A nanobody against a Dysgonomas pyrophosphokinase

A glutamate on a short helix stood out at this site, a charge at the edge of a patch rich in isoleucine and leucine. It belonged to the target, 2-amino-4-hydroxy-6-hydroxymethyldihydropteridine pyrophosphokinase from Dysgonomas. None of these binders was made or assayed, and every structure and outcome was computed.

Target sequence: MNKILLSIGTNENREASLVLCHQLLNNLFEEIHYSETSITKPYGVKYHNDFLNQLAIAYTEQDKEDIHAALKELEKKMGRKASDKESGIVVIDIDIVIWNQEIIKATDIERTYIKDLLPTLDIQLLS

Starting nanobody: QVQLQESGGGLVQAGGSLRLSCAASGITSSLFVMAWYRQTPGKQRERIAIIDSSGKTDYVDSVKGRFTISRDDAKNTMYLQMNSLIPEDTAVYYCNLYRAQNLLFSEFWGRGTQVTVSS

Numbering ran sequentially along each chain, without an antibody scheme. That glutamate, target Glu110, formed a hydrogen bond with Tyr37 and a salt bridge with Arg47 of the binder's framework. Binder Val33, Ile50 and Asp58 together covered target Ile103, Ala106 and Thr107, while CDR3 laid Leu103 and Phe105 on the hydrophobic patch around target Ile98. At each step a script mutated the template, meaning the best design so far.

The first step was Leu104Gln/Phe105Leu, and relative to the starting nanobody it raised the predicted affinity. Glutamine lay against target Leu126 as leucine had. At binder position 105, leucine kept the ring's contacts with target Ile98 and Ile109, gave up Ile114 and Leu118, and reached target Ile103. Binder Ala100 also gained target Gln101. The smaller side chain may have let CDR3 settle more comfortably, though neither mutation was tried alone. This became the template.

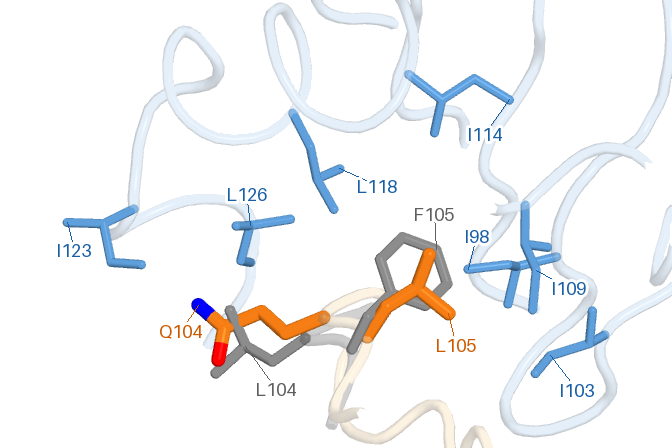
Phe105Leu and Leu104Gln near target Ile98, Ile109 and Leu126, with old side chains in gray, new ones in orange and target residues in blue. Dashes in these pictures mark polar contacts in a single prediction; the text counts only contacts that most of the models share.

Introducing Tyr98Trp/Ala100Thr/Glu107Gln gave an improvement in modelled binding. Tyrosine had rested on target Ile109, and the broader indole covered Glu110 as well. Threonine kept alanine's target neighbors, Ile98, Gln101 and Ile103, while binder residue 107 went from grazing target Lys115 to grazing Glu110. Fuller packing was a plausible reason, and all three mutations were carried forward.

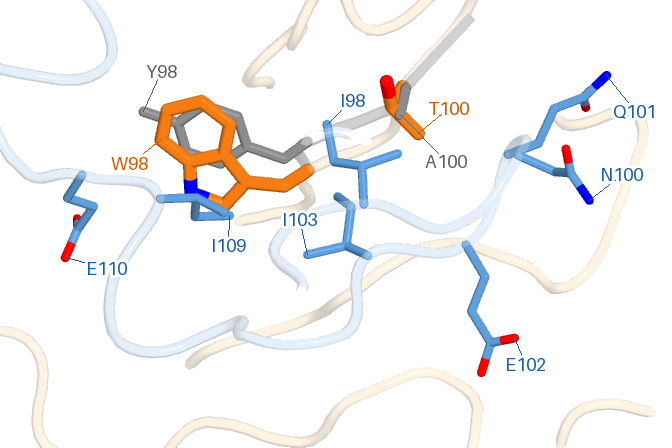
Ala100Thr and Tyr98Trp beside target Ile98, Gln101, Ile109 and Glu110.

When the binder took on Trp98Arg/Leu105Phe, its predicted engagement with the target was severely impaired. Tryptophan had covered target Ile109 and Glu110, with leucine on the adjoining isoleucines, but the variant could not be placed reliably. An arginine near a glutamate might sound attractive, yet it would be a poor substitute for the indole's flat, nonpolar face.

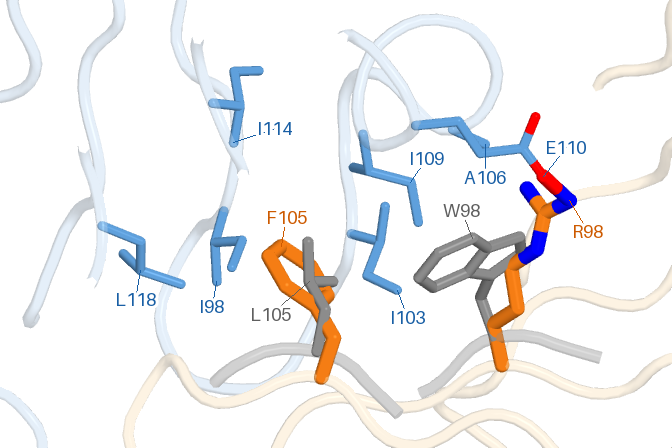
Leu105Phe and Trp98Arg with target Ile98, Ile103, Ile109 and Glu110.

Following Thr100Arg/Leu103Trp, the complex showed far weaker computed binding. Binder Leu103 had nestled among target Lys3, Ile4, Leu5, Ile57 and Ile98, and Thr100 had also touched Ile98. No dependable structure emerged, so crowding by two much larger side chains was only a guess. The template stayed as it was.

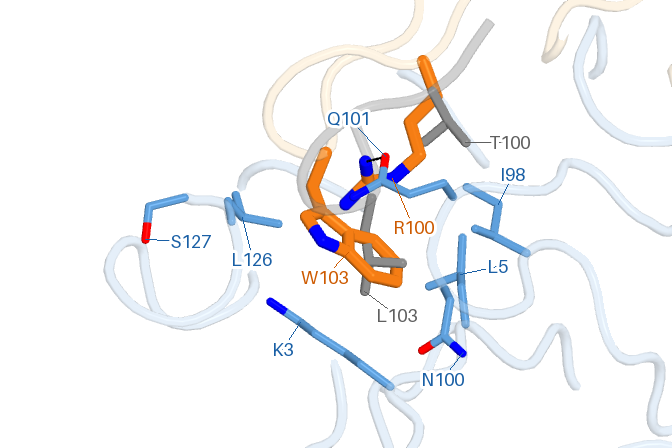
Leu103Trp and Thr100Arg with target Lys3, Leu5, Ile98 and Gln101.

Asp52Ser/Asp58Thr/Thr100Met came out as a large predicted impairment. In the template, Asp52 had skimmed target Ile103, Ile104 and Ala106, Asp58 had leaned on target Thr107, and Thr100 had sat by target Gln101. The new contacts were too uncertain to separate the loss of two CDR2 charges from the longer side chain in CDR3.

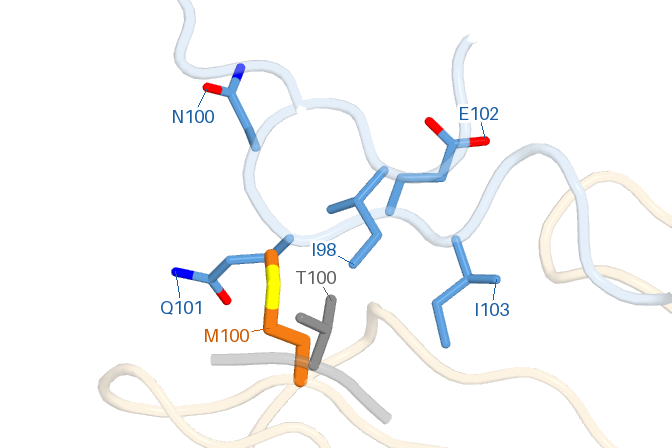
Thr100Met, laid onto the earlier design's pose, beside target Ile98, Gln101 and Ile103.

Next came Leu103Ile, which raised the expected affinity relative to the template. Isoleucine kept target Lys3, Leu5, Ile57 and Ile98, and exchanged Ile4 for Leu126. These side chains are the same size, so the gain probably came from shape: branching nearer the backbone seemed to suit the space between the target's strands and its C-terminal helix. The template now carried Ile103.

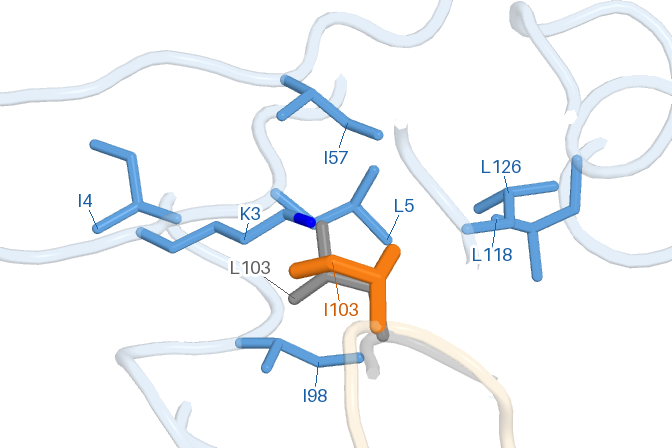
Leu103Ile among target Lys3, Ile4, Leu5, Ile57, Ile98 and Leu126.

Introducing Leu31Val/Asp58Phe/Ile103Thr brought a steep decline in predicted binding. Binder Leu31 had lain against target Gln101 and Glu102, and binder Asp58 against target Thr107, but the variant had no trustworthy orientation. Threonine is branched like isoleucine, though smaller and polar, and its hydroxyl may have been unwelcome beside target Leu5 and Ile57. The other mutations could also have contributed.

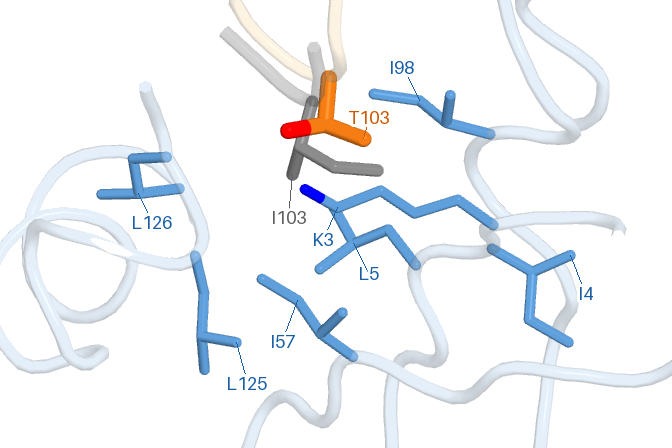
Ile103Thr, superimposed on the earlier design's pose, with target Leu5, Ile57, Ile98 and Leu126.

Once the binder took on Thr100Ala/Gln104Ala, its modelled engagement was impaired. Ala100 met the same target residues as threonine, and Ala104 brushed target Leu126 as lightly as glutamine had. Binder Asn102, however, lost its packing against Leu126. That suggested a subtle loop shift, since the mutated residues' own contacts explained little.

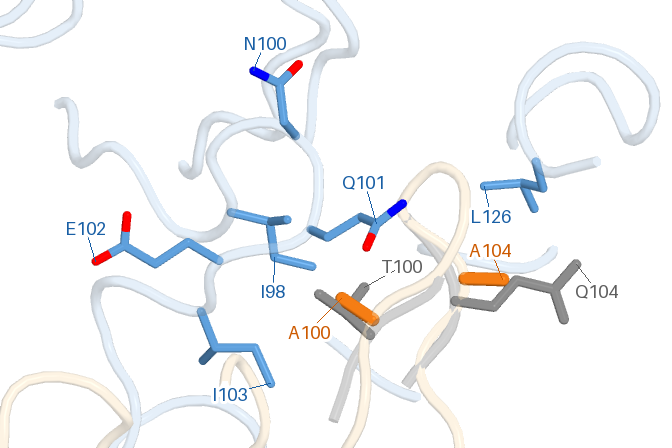
Thr100Ala and Gln104Ala with target Ile98, Gln101, Ile103 and Leu126.

After Leu31Arg/Asp58Asn, the complex showed greatly impaired binding in the prediction. Leucine had packed against target Gln101 and Glu102, and aspartate against target Thr107, whereas their replacements could not be located with confidence. Both mutations made the binder more positive, and any attraction to target Glu102 apparently failed to make up for what was lost.

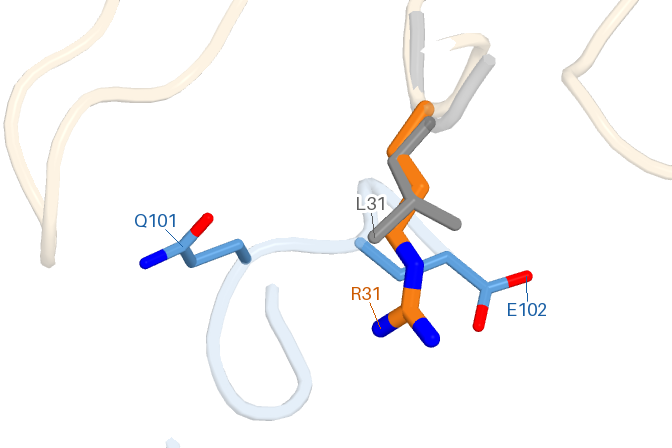
Leu31Arg beside target Gln101 and Glu102.

For Arg99Glu/Asn102Leu/Leu105Met, the computed verdict was a severe impairment. Binder Arg99 had hardly reached target Ile103, but binder Asn102 had hydrogen-bonded to target Lys3 and to the backbone of Leu126 and Ser127. A leucine side chain cannot make such bonds. That was a reasonable suspect, although without a reliable structure the charge reversal and the methionine remained candidates.

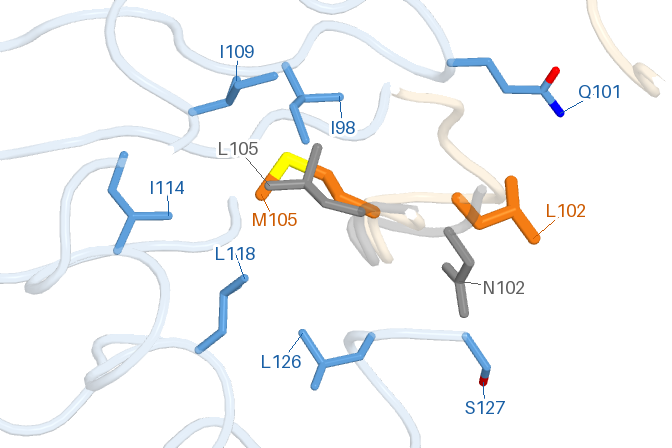
Asn102Leu and Leu105Met with target Ile98, Ile109, Leu126 and Ser127.

With Ile50Asn/Thr100Gln/Ile103Phe, predicted affinity fell far below the template's. Asparagine only skimmed target Ala106, where isoleucine had packed. Gln100 gained hydrogen bonds to the backbone of target Asn100 and Gln101, and Phe103 added target Ile4 to isoleucine's partners. Meanwhile binder Leu105 came away from target Ile98 and Ile103. The larger residues may have propped the loop up, at a cost in hydrophobic packing that the new bonds did not repay.

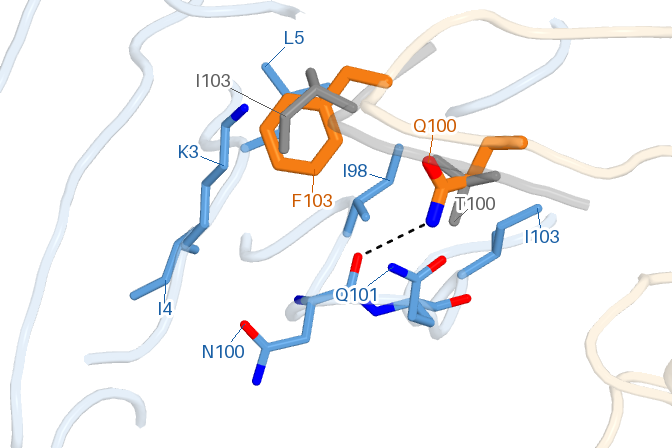
Ile103Phe and Thr100Gln with target Ile4, Leu5, Ile98, Asn100 and Gln101.

Putting in Asp58Ser/Thr100His/Leu105Ile produced a sharp decline in expected binding. Binder Thr100 and Leu105 had shared target Ile98 and Ile103, while Asp58 had met target Thr107. A ring at one position and a shifted branch at the other might have disturbed that shared surface, but the modelled complex was too uncertain to tell.

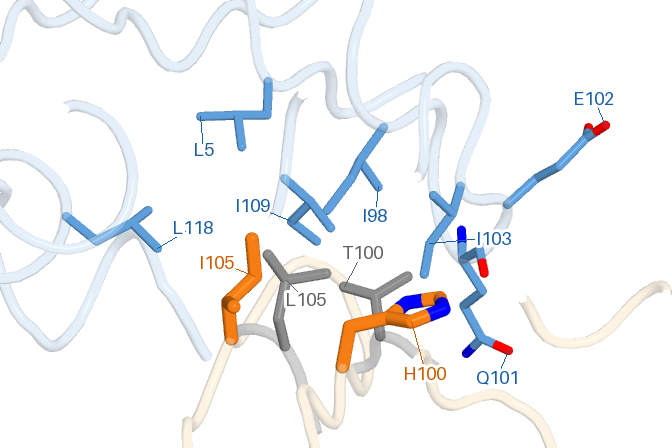
Thr100His and Leu105Ile near target Ile98, Gln101, Ile103 and Ile109.

When the binder took on Trp98Tyr alone, its predicted engagement was impaired. Tyrosine still touched target Ile109 and Glu110 and even added a hydrogen bond to Glu110. Binder Arg47 also gained one to the backbone of target Thr107, and binder Gln104 settled on target Leu126. The contacts therefore did not explain the loss. Perhaps the indole's broad surface was worth more than hydrogen bonds that must compete with water. Trp98 stayed.

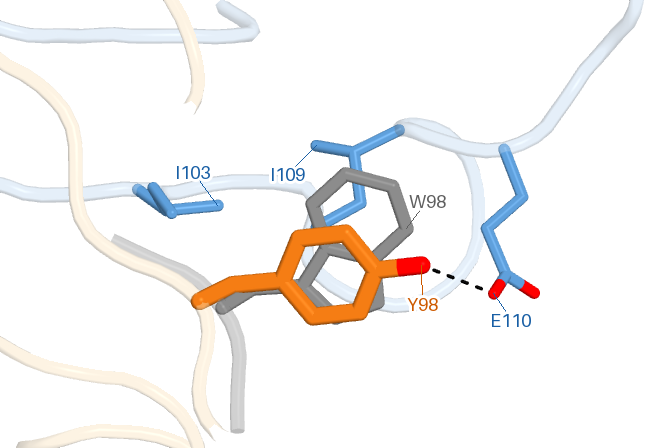
Trp98Tyr beside target Ile103, Ile109 and Glu110.

Following Ser54Gly, the complex showed essentially unchanged computed binding. Neither residue at this CDR2 position made lasting contact with the target, so there was presumably little to lose. Binder Gln104 gained packing against target Leu126 without evident benefit, and the template kept its serine.

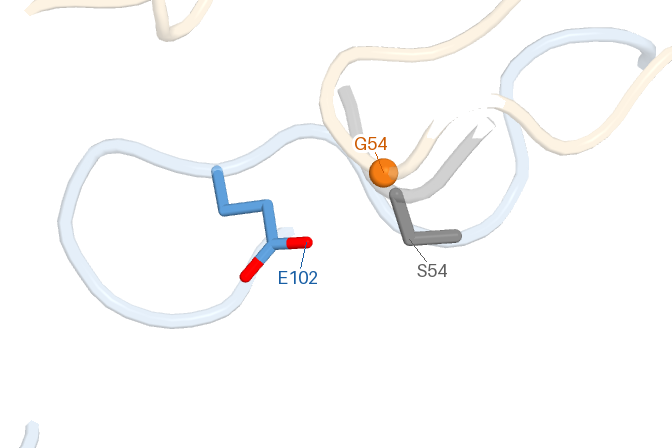
Ser54Gly shown with target Glu102.

Asp58Thr/Asn102Phe/Ile103Tyr amounted to a large predicted impairment. Threonine still rested on target Thr107, now joined by binder Arg47 and Ile50. Phe102 lay against target Lys3 and Ile57 without asparagine's hydrogen bonds, Tyr103 retained only target Leu126, and binder Leu105 lost target Ile103. The aromatic pair seemed to have displaced the loop tip from its seat on target Leu5 and Ile98.

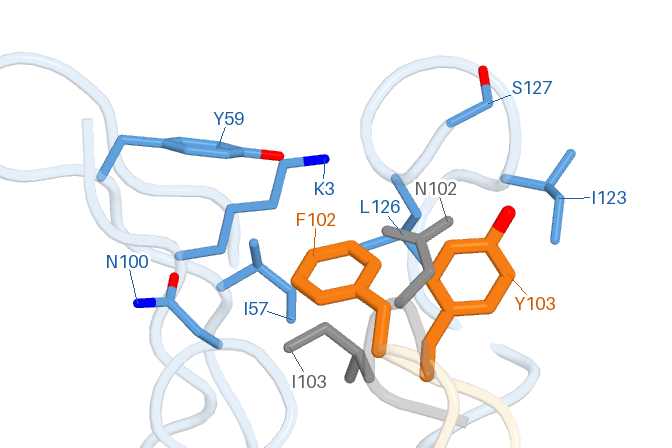
Ile103Tyr and Asn102Phe with target Lys3, Ile57, Leu126 and Ser127.

Then came Leu31Phe/Thr100Ala/Ile103Leu, which lowered the modelled affinity relative to the template. Phenylalanine kept target Gln101 and Glu102, alanine lost threonine's contact with Gln101, and Leu103 traded target Leu126 back for Ile4. This agreed with the earlier preference for isoleucine, though the cost could not be assigned to one mutation.

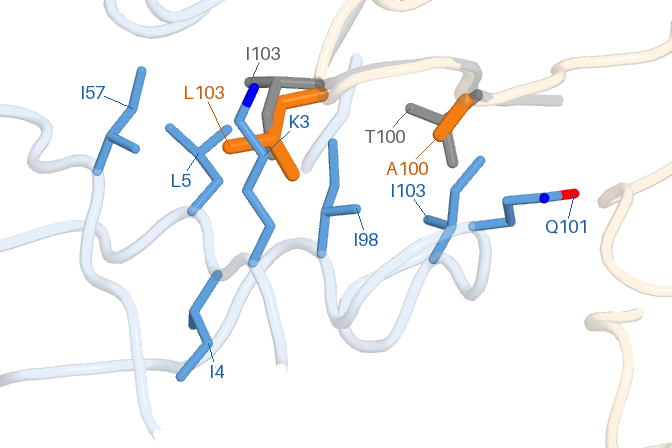
Ile103Leu and Thr100Ala among target Ile4, Leu5, Ile57, Ile98 and Gln101.

Introducing Ile103Val/Leu105Met led to a large decline in predicted binding. Valine, one carbon shorter, no longer reached target Ile57 or Leu126, and methionine missed target Ile103. Binder Asn102 also stopped packing against target Leu126, while binder Thr100 exchanged packing on target Gln101 for a backbone hydrogen bond. Even these conservative mutations appeared to loosen the whole loop.

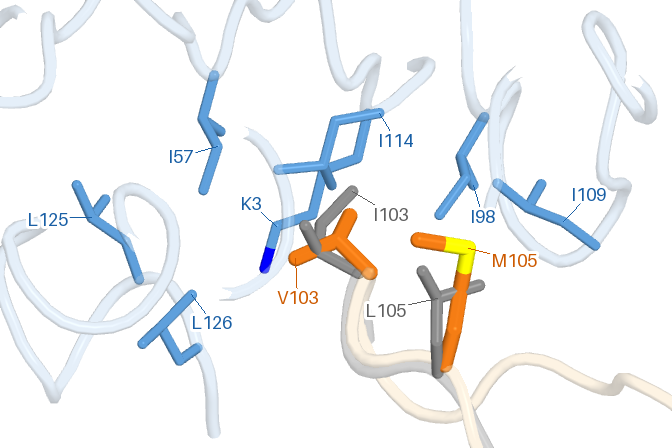
Ile103Val and Leu105Met with target Ile57, Ile98, Ile109 and Leu126.

When the binder took on Ser54Pro, its expected engagement was preserved. Serine had had no stable partner, and proline only grazed target Glu102. Binder Gln104 again moved onto target Leu126. This peripheral position seemed to tolerate a rigid residue as readily as a flexible one, and the mutation was not adopted.

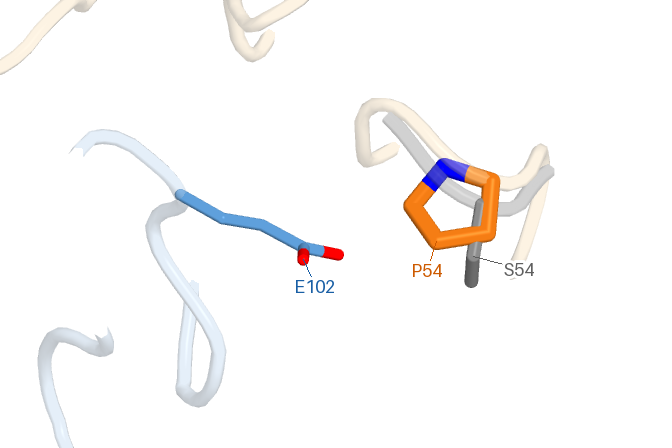
Ser54Pro shown with target Glu102.

The best design overall was the template left by the sixth step, carrying Tyr98Trp/Ala100Thr/Leu103Ile/Leu104Gln/Phe105Leu/Glu107Gln, all in CDR3. It was predicted to bind far better than the starting nanobody, with a confidently modelled interface.

Final sequence: QVQLQESGGGLVQAGGSLRLSCAASGITSSLFVMAWYRQTPGKQRERIAIIDSSGKTDYVDSVKGRFTISRDDAKNTMYLQMNSLIPEDTAVYYCNLWRTQNIQLSQFWGRGTQVTVSS

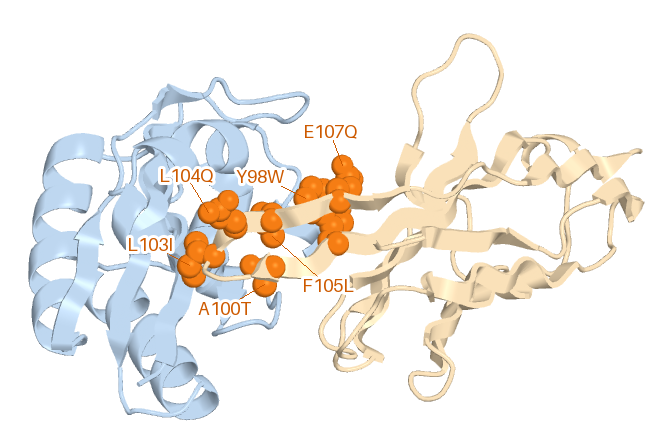
The whole final complex, with the target in pale blue, the binder in pale orange and the side chains that differ from the start as orange spheres.

What the predictions favored was a close aliphatic fit around target Ile98, bordered by polar contacts. The firmest evidence, from single mutations, supported isoleucine at binder position 103, spanning target Leu5, Ile57 and Leu126, and tryptophan at binder position 98, over target Ile109 and Glu110. Combined mutations pointed less directly to leucine at binder position 105, a compact threonine at 100, and asparagine at 102 to hydrogen-bond with target Lys3 and the C-terminal backbone. Binder Tyr37 and Arg47 held target Glu110 but were never varied, while binder Leu31, Val33, Ile50, Ser53 and Asp58 completed the interface.

The predictions argued against bulky residues at binder positions 100, 102 and 103, and against smaller or polar ones at 103, although these always came with other mutations. Every variant that replaced binder Asp58 also fared far worse, with the same caveat. Position 54 made little difference, and added hydrogen bonds did not rescue designs that gave up hydrophobic packing.